# Designing a minibinder for a Rhizobium C39 peptidase domain protein

The target is a cysteine peptidase family C39 domain-containing protein from Rhizobium.

Target sequence: MRFTHIAQSSPTGCGAACLAMIASRTLDEAASALFGGAKPQDQRTQWSHMRRGLEKLGIECRGRPKRVSSWDSIEGVALVAVSRVGENWHWVLFDAFDGLIYDPMKRSPTLQKRSRRKLVSFLSLRIAR

Starting binder: LKEQIEELESELIEAFDQFRVYLFNISGKNFYLPDPFDVSFESFPPEMRNYIRNDPKLNAMFQRLLKMKEKLEKLRKEAA

Backbone model:
Amino acid sequence: MRFTHIAQSSPTGCGAACLAMIASRTLDEAASALFGGAKPQDQRTQWSHMRRGLEKLGIECRGRPKRVSSWDSIEGVALVAVSRVGENWHWVLFDAFDGLIYDPMKRSPTLQKRSRRKLVSFLSLRIAR
Amino acid sequence: LKEQIEELESELIEAFDQFRVYLFNISGKNFYLPDPFDVSFESFPPEMRNYIRNDPKLNAMFQRLLKMKEKLEKLRKEAA
Repeated sequence: MRFTHIAQSSPTGCGAACLAMIASRTLDEAASALFGGAKPQDQRTQWSHMRRGLEKLGIECRGRPKRVSSWDSIEGVALVAVSRVGENWHWVLFDAFDGLIYDPMKRSPTLQKRSRRKLVSFLSLRIAR
Repeated sequence: LKEQIEELESELIEAFDQFRVYLFNISGKNFYLPDPFDVSFESFPPEMRNYIRNDPKLNAMFQRLLKMKEKLEKLRKEAA
């Protein structure tokens, strides 16, 4: 597996968990990259937070966030926003090379073919096979 | 035409991000918000609708989102 799975430590911590998995960092380091020194209690994030956090952690992105409706249209490694009841969206890390979804709400990665999540948007990452 | 649709979709995603950031700046709150591609006035919580009515800049950002959504729908119909 390309990544070590990291579960989120709070209901709003999916963004930090995704960054921690992507960059091989702790949840604290990822949260610091997202929010700076003072970490808020509400850690919900938008694309601008996530892109800045990726940049601070040295992870290069491919272009802009794009609309997506199918896992099959995503190539390589991507940060994906999925729909969530009562929330804007939820962050997951997707590895299309292995067909694995690293969902911070779960204890381990899951197969993409089992996912019933509604996809919203994604940002491809420059991470080699 | 496919490229125009993709560019406009990315623009809408990013404009919605700017709208959310501004809304947080003026309200101090993270409102529940719909998918950027399903944006409508009635889809927002009542308190959020009040901010849109009463803050001219937030209103202008919202009207821009609606125009982008309308243009996207037209382009998709042309591509179908």

All structures and shifts in binding described here come from computation, not experiment.

## 1. D17T

Binder D17, in helix 1, hydrogen-bonds to the backbone of target W47 and S48 and to the S48 side chain. Would the D17T mutant be predicted to engage the target better than the parent (the best design so far, here the starting binder)?

Result: No, the parent is predicted to bind far better. The mutant cannot be placed reliably on the target. Aspartate's carboxylate suits exposed backbone NH groups, and threonine's lone hydroxyl is probably a poor substitute.

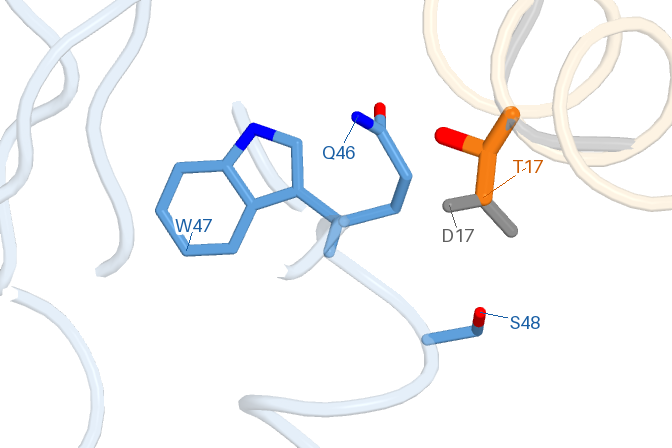
D17T superimposed on the parent's pose near target Q46, W47 and S48, with old side chains gray, new ones orange and target residues blue. In every panel, a dashed line is a polar contact in that particular model; a bond that most other predictions lack is treated as absent in the text.

## 2. E9D and F37D

Binder E9, in helix 1, forms a salt bridge with target R67, and the binder's loop residue F37 rests against the same arginine. Up, down or flat: predicted binding after E9D and F37D?

Result: Down, sharply, with no dependable bound structure. Both aspartates complement arginine's charge, but shorter reach at 9 or the missing ring at 37 may matter more.

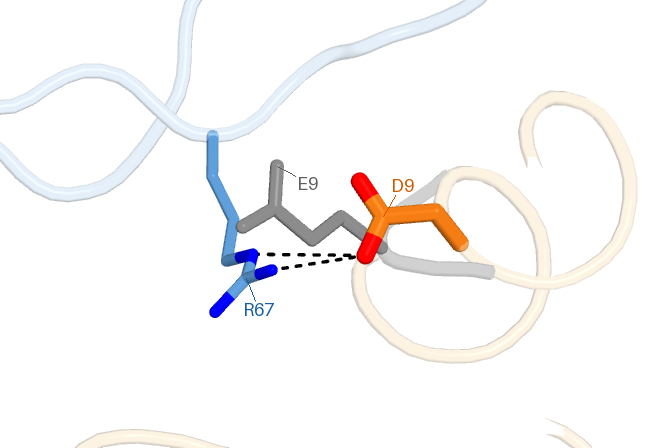
E9D beside target R67.

## 3. I13L and D17V

Binder I13, in helix 1, nestles against target P65, K66, R67 and S121, while D17 bonds to target W47 and S48. Is the I13L, D17V mutant predicted to strengthen or weaken binding?

Result: It is predicted to weaken it greatly, and its position on the target is uncertain. Valine's side chain cannot hydrogen-bond, which could explain the loss without any contribution from leucine.

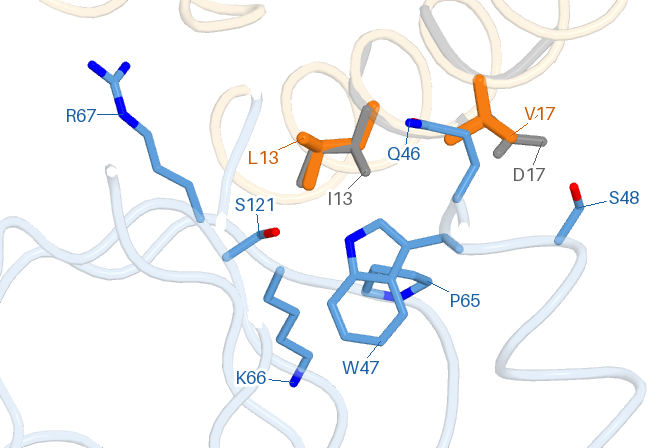
I13L and D17V overlaid on the parent's pose, with target W47, S48, P65, R67 and S121.

## 4. E14D and D17N

Binder E14, in helix 1, forms salt bridges with target R51 and R64 and touches P65. D17 bonds to target W47 and S48. Compare the E14D, D17N mutant with the parent: which is expected to bind more tightly?

Result: The parent, by far. No trustworthy complex emerges. Both changes look conservative, yet one shortens an acid's reach and the other removes a charge, and either could be responsible.

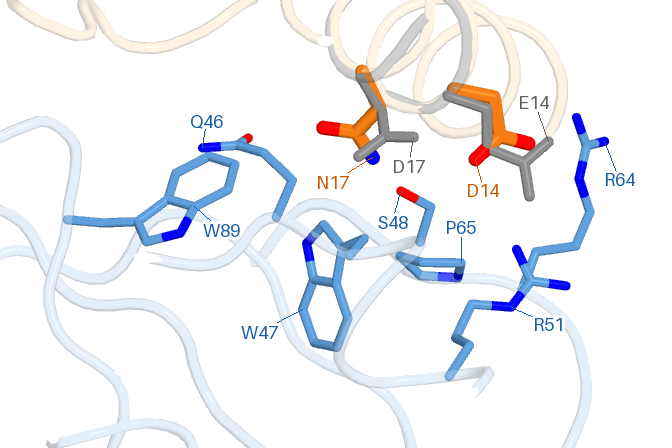
E14D and D17N overlaid on the parent's pose, with target W47, S48, R51 and R64.

## 5. E9M and E14Q

Binder E9 pairs with target R67, and E14 with target R51 and R64. With E9M and E14Q, is predicted binding tightened or loosened?

Result: Greatly loosened, by the look of it, with no clear binding mode. The new side chains are long but neutral, suggesting that this arginine-rich surface needs charge as well as reach.

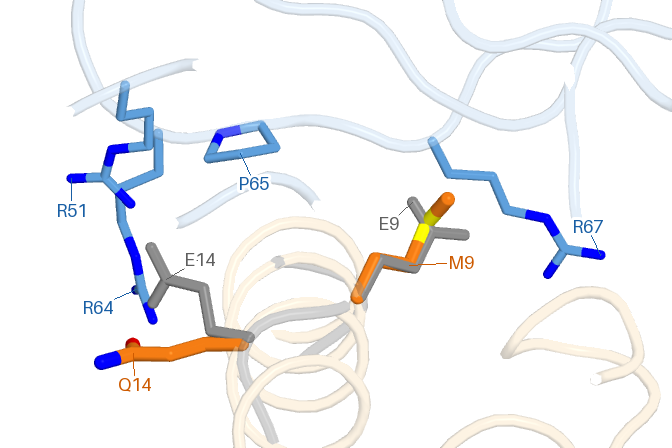
E9M and E14Q overlaid on the parent's pose, with target R51, R64 and R67.

## 6. E14I and D17L

Binder E14 pairs with target R51 and R64, and D17 bonds to target W47 and S48. Going by predicted binding, would I regret ordering E14I with D17L?

Result: Probably, since predicted binding is far worse and the mutant finds no convincing placement. Hydrocarbon side chains would likely leave these charged and polar target groups without partners.

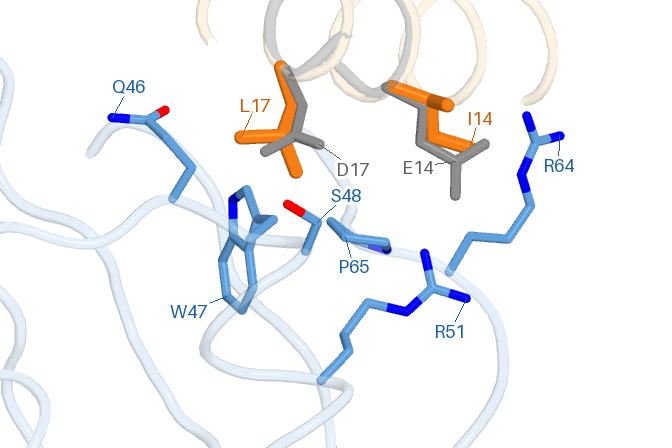
E14I and D17L overlaid on the parent's pose, with target W47, S48, R51 and R64.

## 7. E9R and S10D

Binder E9 pairs with target R67. Its helix neighbor S10 lies against target R64 and hydrogen-bonds to the P65 backbone. Would the predictions prefer the E9R, S10D mutant over the parent?

Result: No, the parent is predicted to bind much better, and the mutant's complex is unresolved. Arginine at 9 may repel target R67, while aspartate at 10 cannot donate a hydrogen bond as serine does.

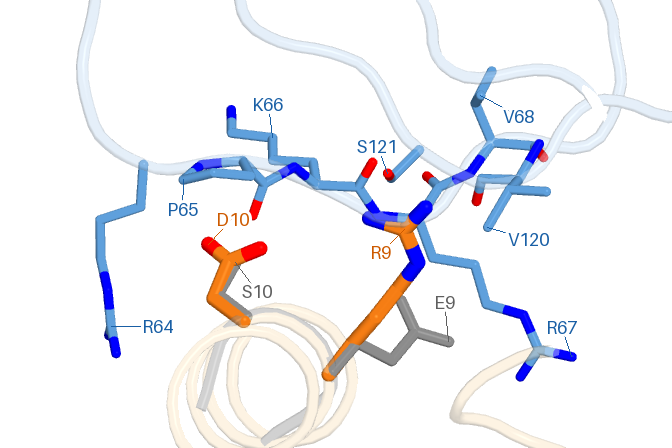
E9R and S10D overlaid on the parent's pose, with target R64, P65 and R67.

## 8. S10R and E14D

Binder S10 contacts target R64 and P65, and E14 bridges target R51 and R64. Up, down or flat: computed binding after S10R and E14D?

Result: Far down, without a reliable bound arrangement. A bulky positive residue beside target R64 could be the cause, as could the shortened acid at 14.

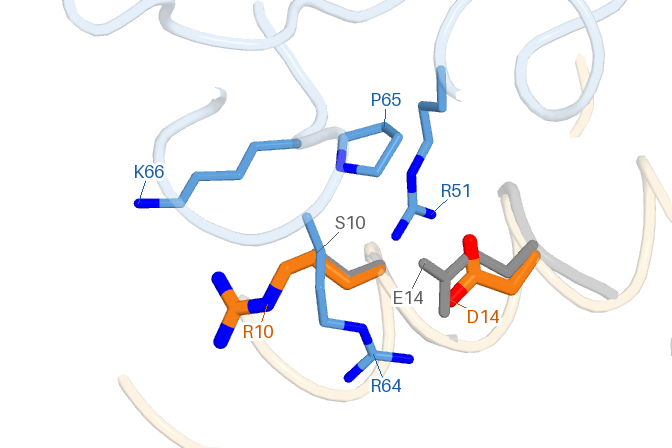
S10R and E14D overlaid on the parent's pose, with target R51, R64 and P65.

## 9. D17R and Y32N

Binder D17 bonds to target W47 and S48, and the binder's loop residue Y32 leans on target G86 and E87. Is the D17R, Y32N mutant predicted to strengthen or weaken binding?

Result: It is predicted to weaken it severely, leaving the binder's placement in doubt. Arginine donates hydrogen bonds where aspartate presumably accepts them, and asparagine lacks tyrosine's broad ring. Their effects cannot be separated.

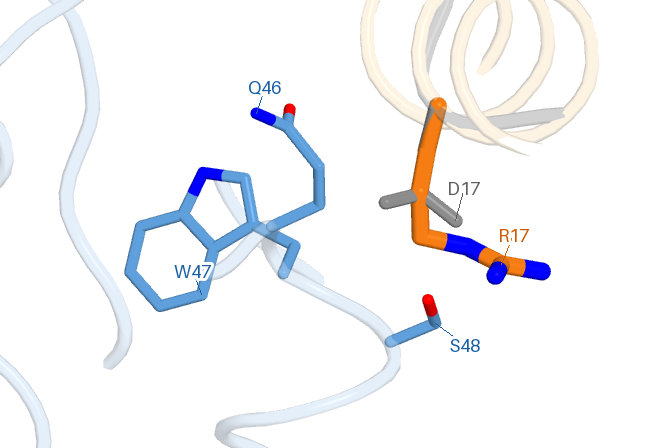
D17R overlaid on the parent's pose, with target Q46, W47 and S48.

## 10. V21K and F37S

Binder V21, in helix 1, only grazes target S48, while F37 rests against target R67. Compare the V21K, F37S mutant with the parent: which should bind more tightly in the model?

Result: The parent, by a wide margin. No credible complex is obtained. Both mutants that lose F37 fare badly, hinting that its ring matters, though here the lysine's added positive charge could also be to blame.

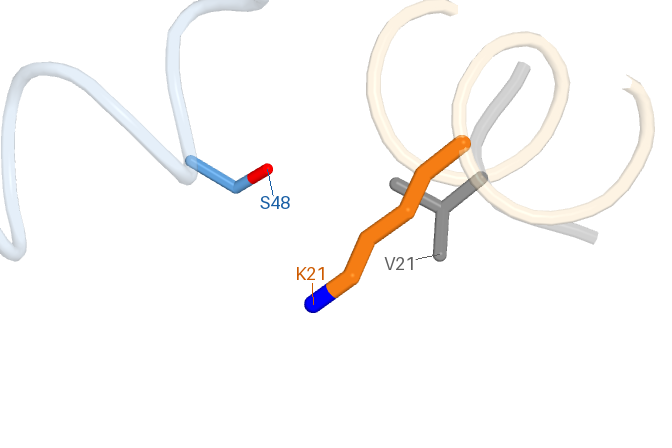
V21K beside target S48.

## 11. E14V and L33V

Binder E14 bridges target R51 and R64, and the binder's loop residue L33 brushes target E87 and N88. With E14V and L33V, is modelled binding tightened or loosened?

Result: Loosened, by the look of it. V14 keeps only a faint contact with target R51, while V33 gains a backbone hydrogen bond to target N88. The lost salt bridges probably outweigh that gain.

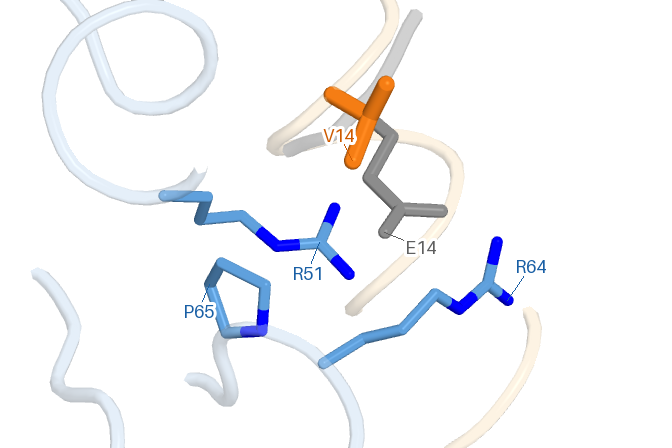
E14V with target R51, R64 and P65.

## 12. F24Y and R76Y

Binder F24, in helix 1, has no steady target contact. Binder R76, in helix 3, sits near the like charge of target R67. On predicted binding, are F24Y and R76Y something I'd regret ordering?

Result: No, predicted binding improves, and this mutant becomes the parent. Y76 hydrogen-bonds to target R67, and Y24 lightly touches target D42. Binder F31 gains a backbone hydrogen bond to target N88, while E9 loses its salt bridge with R67. Relief of charge repulsion is a plausible reason, though neither change is tested alone.

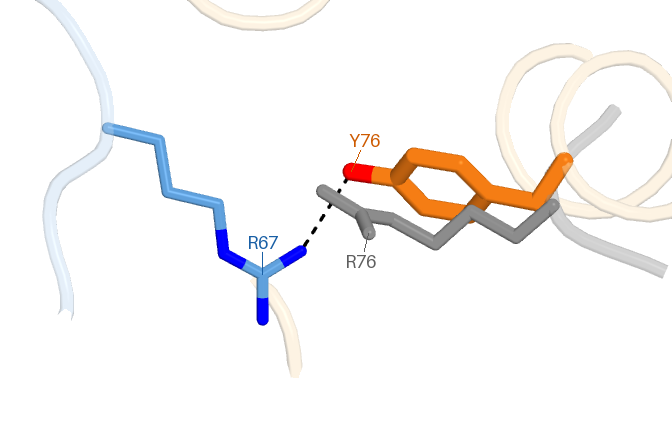
R76Y beside target R67.

## 13. I13T and D17R

Binder I13 fits against target P65, K66, R67 and S121. D17 keeps its bonds to target W47 and S48 and now also lies against Q46 and W47. Would the I13T, D17R mutant be predicted to engage the target better than the new parent?

Result: No, the parent is predicted to bind far better, and the mutant has no well-defined position. Threonine offers less nonpolar surface, and arginine again seems ill-suited to aspartate's site.

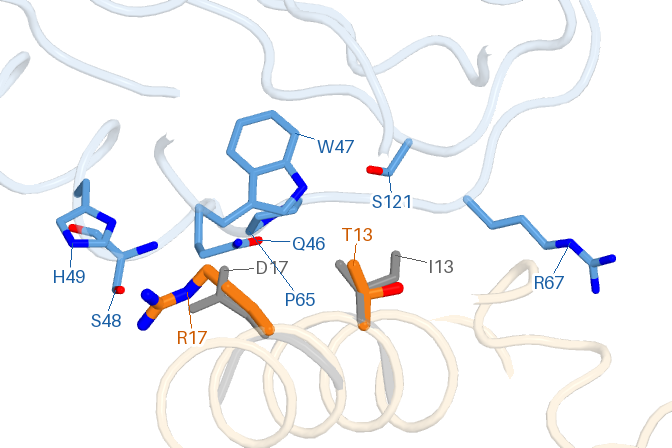
I13T and D17R overlaid on the parent's pose, with target W47, S48, P65, R67 and S121.

## 14. Y76Q

Binder Y76 hydrogen-bonds to target R67. Up, down or flat: predicted binding after Y76Q?

Result: About flat, so the parent keeps Y76. Q76 hardly reaches target R67, but binder E9 regains its salt bridge there, perhaps compensating. Since glutamine and tyrosine are both neutral, avoiding a positive charge may matter more than having a ring.

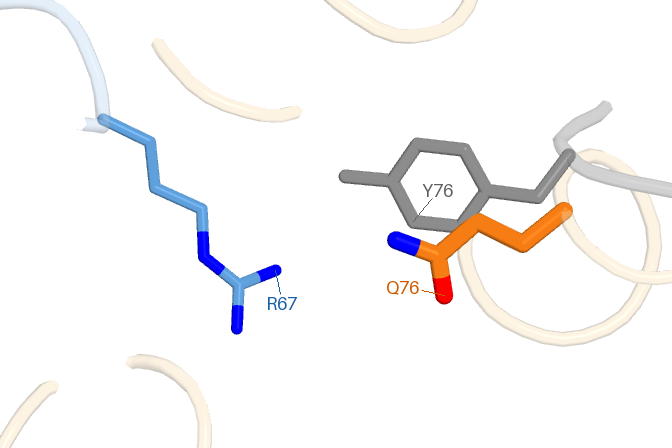
Y76Q beside target R67.

## 15. S10W

Binder S10 sits against target R64 and bonds to the P65 backbone. Is S10W predicted to strengthen or weaken binding?

Result: It is predicted to weaken it greatly. W10 touches target R51, R64 and P65, but the hydrogen bond is gone. Binder I13 loses contact with target R67 and S121, and E14 loses its salt bridge with R64. The large ring probably pushes its neighbors out of position.

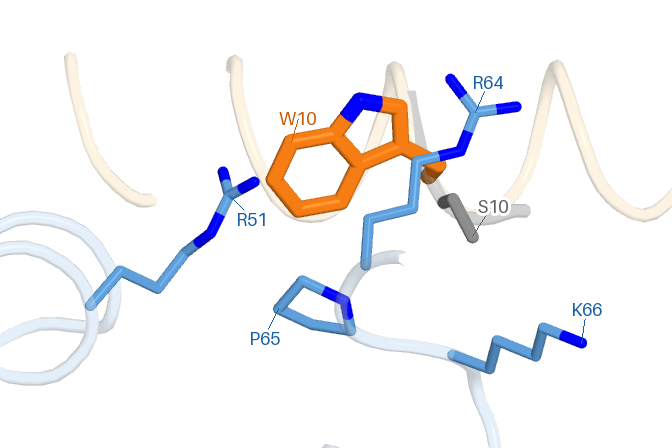
S10W with target R51, R64, P65 and K66.

## 16. S10G

The parent's S10 uses its small polar side chain to contact target R64 and P65. Compare the S10G mutant with the parent: which is expected to bind more tightly?

Result: The parent, by far. G10 only skims those residues and loses the hydrogen bond. Binder E14 gains a salt bridge with target R51, but the I13 contact with target R67 and the D35 salt bridge with target K118 disappear. Smallness alone seems insufficient: the hydroxyl probably matters, and glycine may also destabilize the helix.

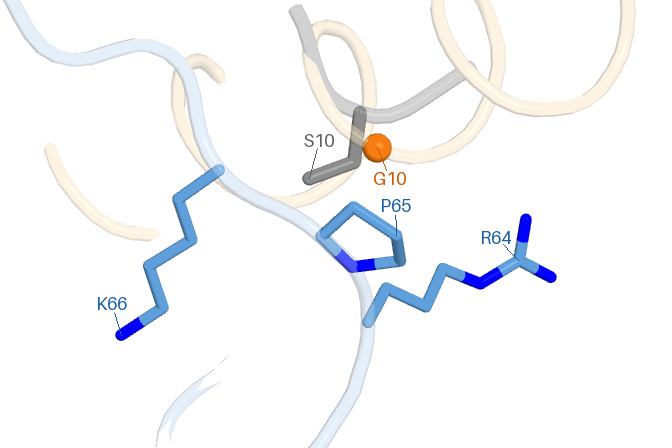
S10G with target R64, P65 and K66.

## 17. I13V

Binder I13 lies against target P65, K66, R67 and S121. With I13V, is computed binding tightened or loosened?

Result: Much loosened, by the look of it. V13 keeps target S121 and picks up W47, but leaves P65 through R67. Binder E14 gains a salt bridge with target R51 and loses contact with P65. Binder D17 no longer rests against target W47, and the bond from F31 to target N88 is lost. Removing one carbon apparently alters how the helix sits.

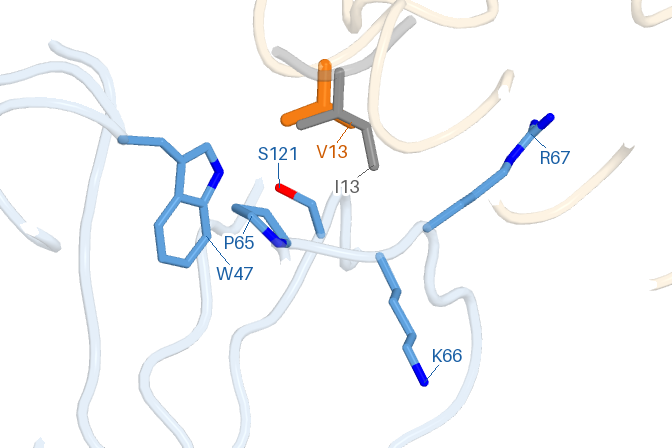
I13V with target W47, P65, K66, R67 and S121.

## 18. E11P and D17S

Binder E11, in helix 1, makes only a glancing contact with target R64, while D17 bonds to target W47 and S48. Judged by the predictions, would I regret ordering E11P with D17S?

Result: Probably, as predicted binding is far worse and no believable complex forms. Proline may distort the helix, and serine, like threonine, lacks the carboxylate.

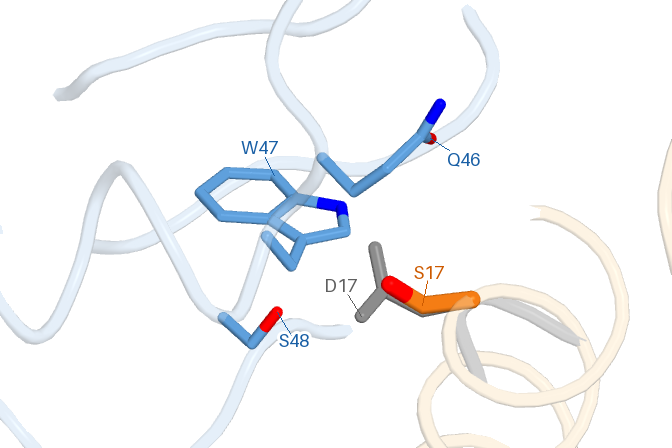
D17S overlaid on the parent's pose, with target Q46, W47 and S48.

## 19. L33N

In the parent's loop, L33 just brushes target N88. Would the predictions prefer the L33N mutant over the parent?

Result: Yes, it is predicted to bind far better and becomes the parent. N33 settles against target N88 and makes a backbone hydrogen bond to it, in place of the one from binder F31. Binder N30 now also rests against target D42, while D17 loses contact with target Q46, and R20 with target W89. Valine at 33 made a backbone bond to N88 too, so asparagine's particular contribution may be a closer fit against this polar loop.

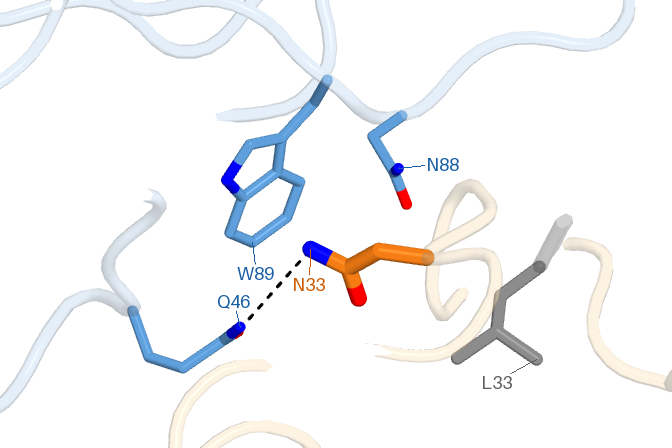
L33N with target Q46, N88 and W89.

## What this target favors

The best design carries F24Y, L33N and R76Y. Its interface is modelled with confidence, and it is predicted to bind far better than the starting binder.

Final binder: LKEQIEELESELIEAFDQFRVYLYNISGKNFYNPDPFDVSFESFPPEMRNYIRNDPKLNAMFQRLLKMKEKLEKLYKEAA

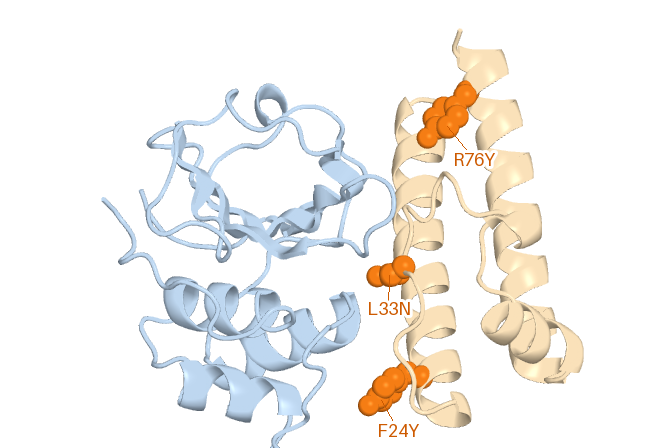
The final complex, with the target pale blue, the binder pale orange and side chains that differ from the start as orange spheres.

Along binder helix 1, the predictions favor a small hydrogen-bonding serine at 10 against target R64 and P65, isoleucine at 13 against P65, K66 and S121, and aspartate at 17 for W47 and S48. Single changes support each of these. Long acids also seem preferred at 9, by target R67, and at 14, which joins binder E7 in pairing with R64, though 9 and 14 are only changed alongside other positions.

In the binder's loop, the predictions favor asparagine at 33 against target N88 and, less certainly, aromatic rings at 32 and 37. The model also keeps N30 against target D42 and R44, P36 against W89 and V120, and the acids D35 and D38 paired with K118, all untested by mutation. In helix 3, neutral tyrosine and glutamine serve about equally at 76.

The predictions argue against positive charges facing the target's arginines, tryptophan or glycine at 10, a smaller side chain at 13, and replacing D17.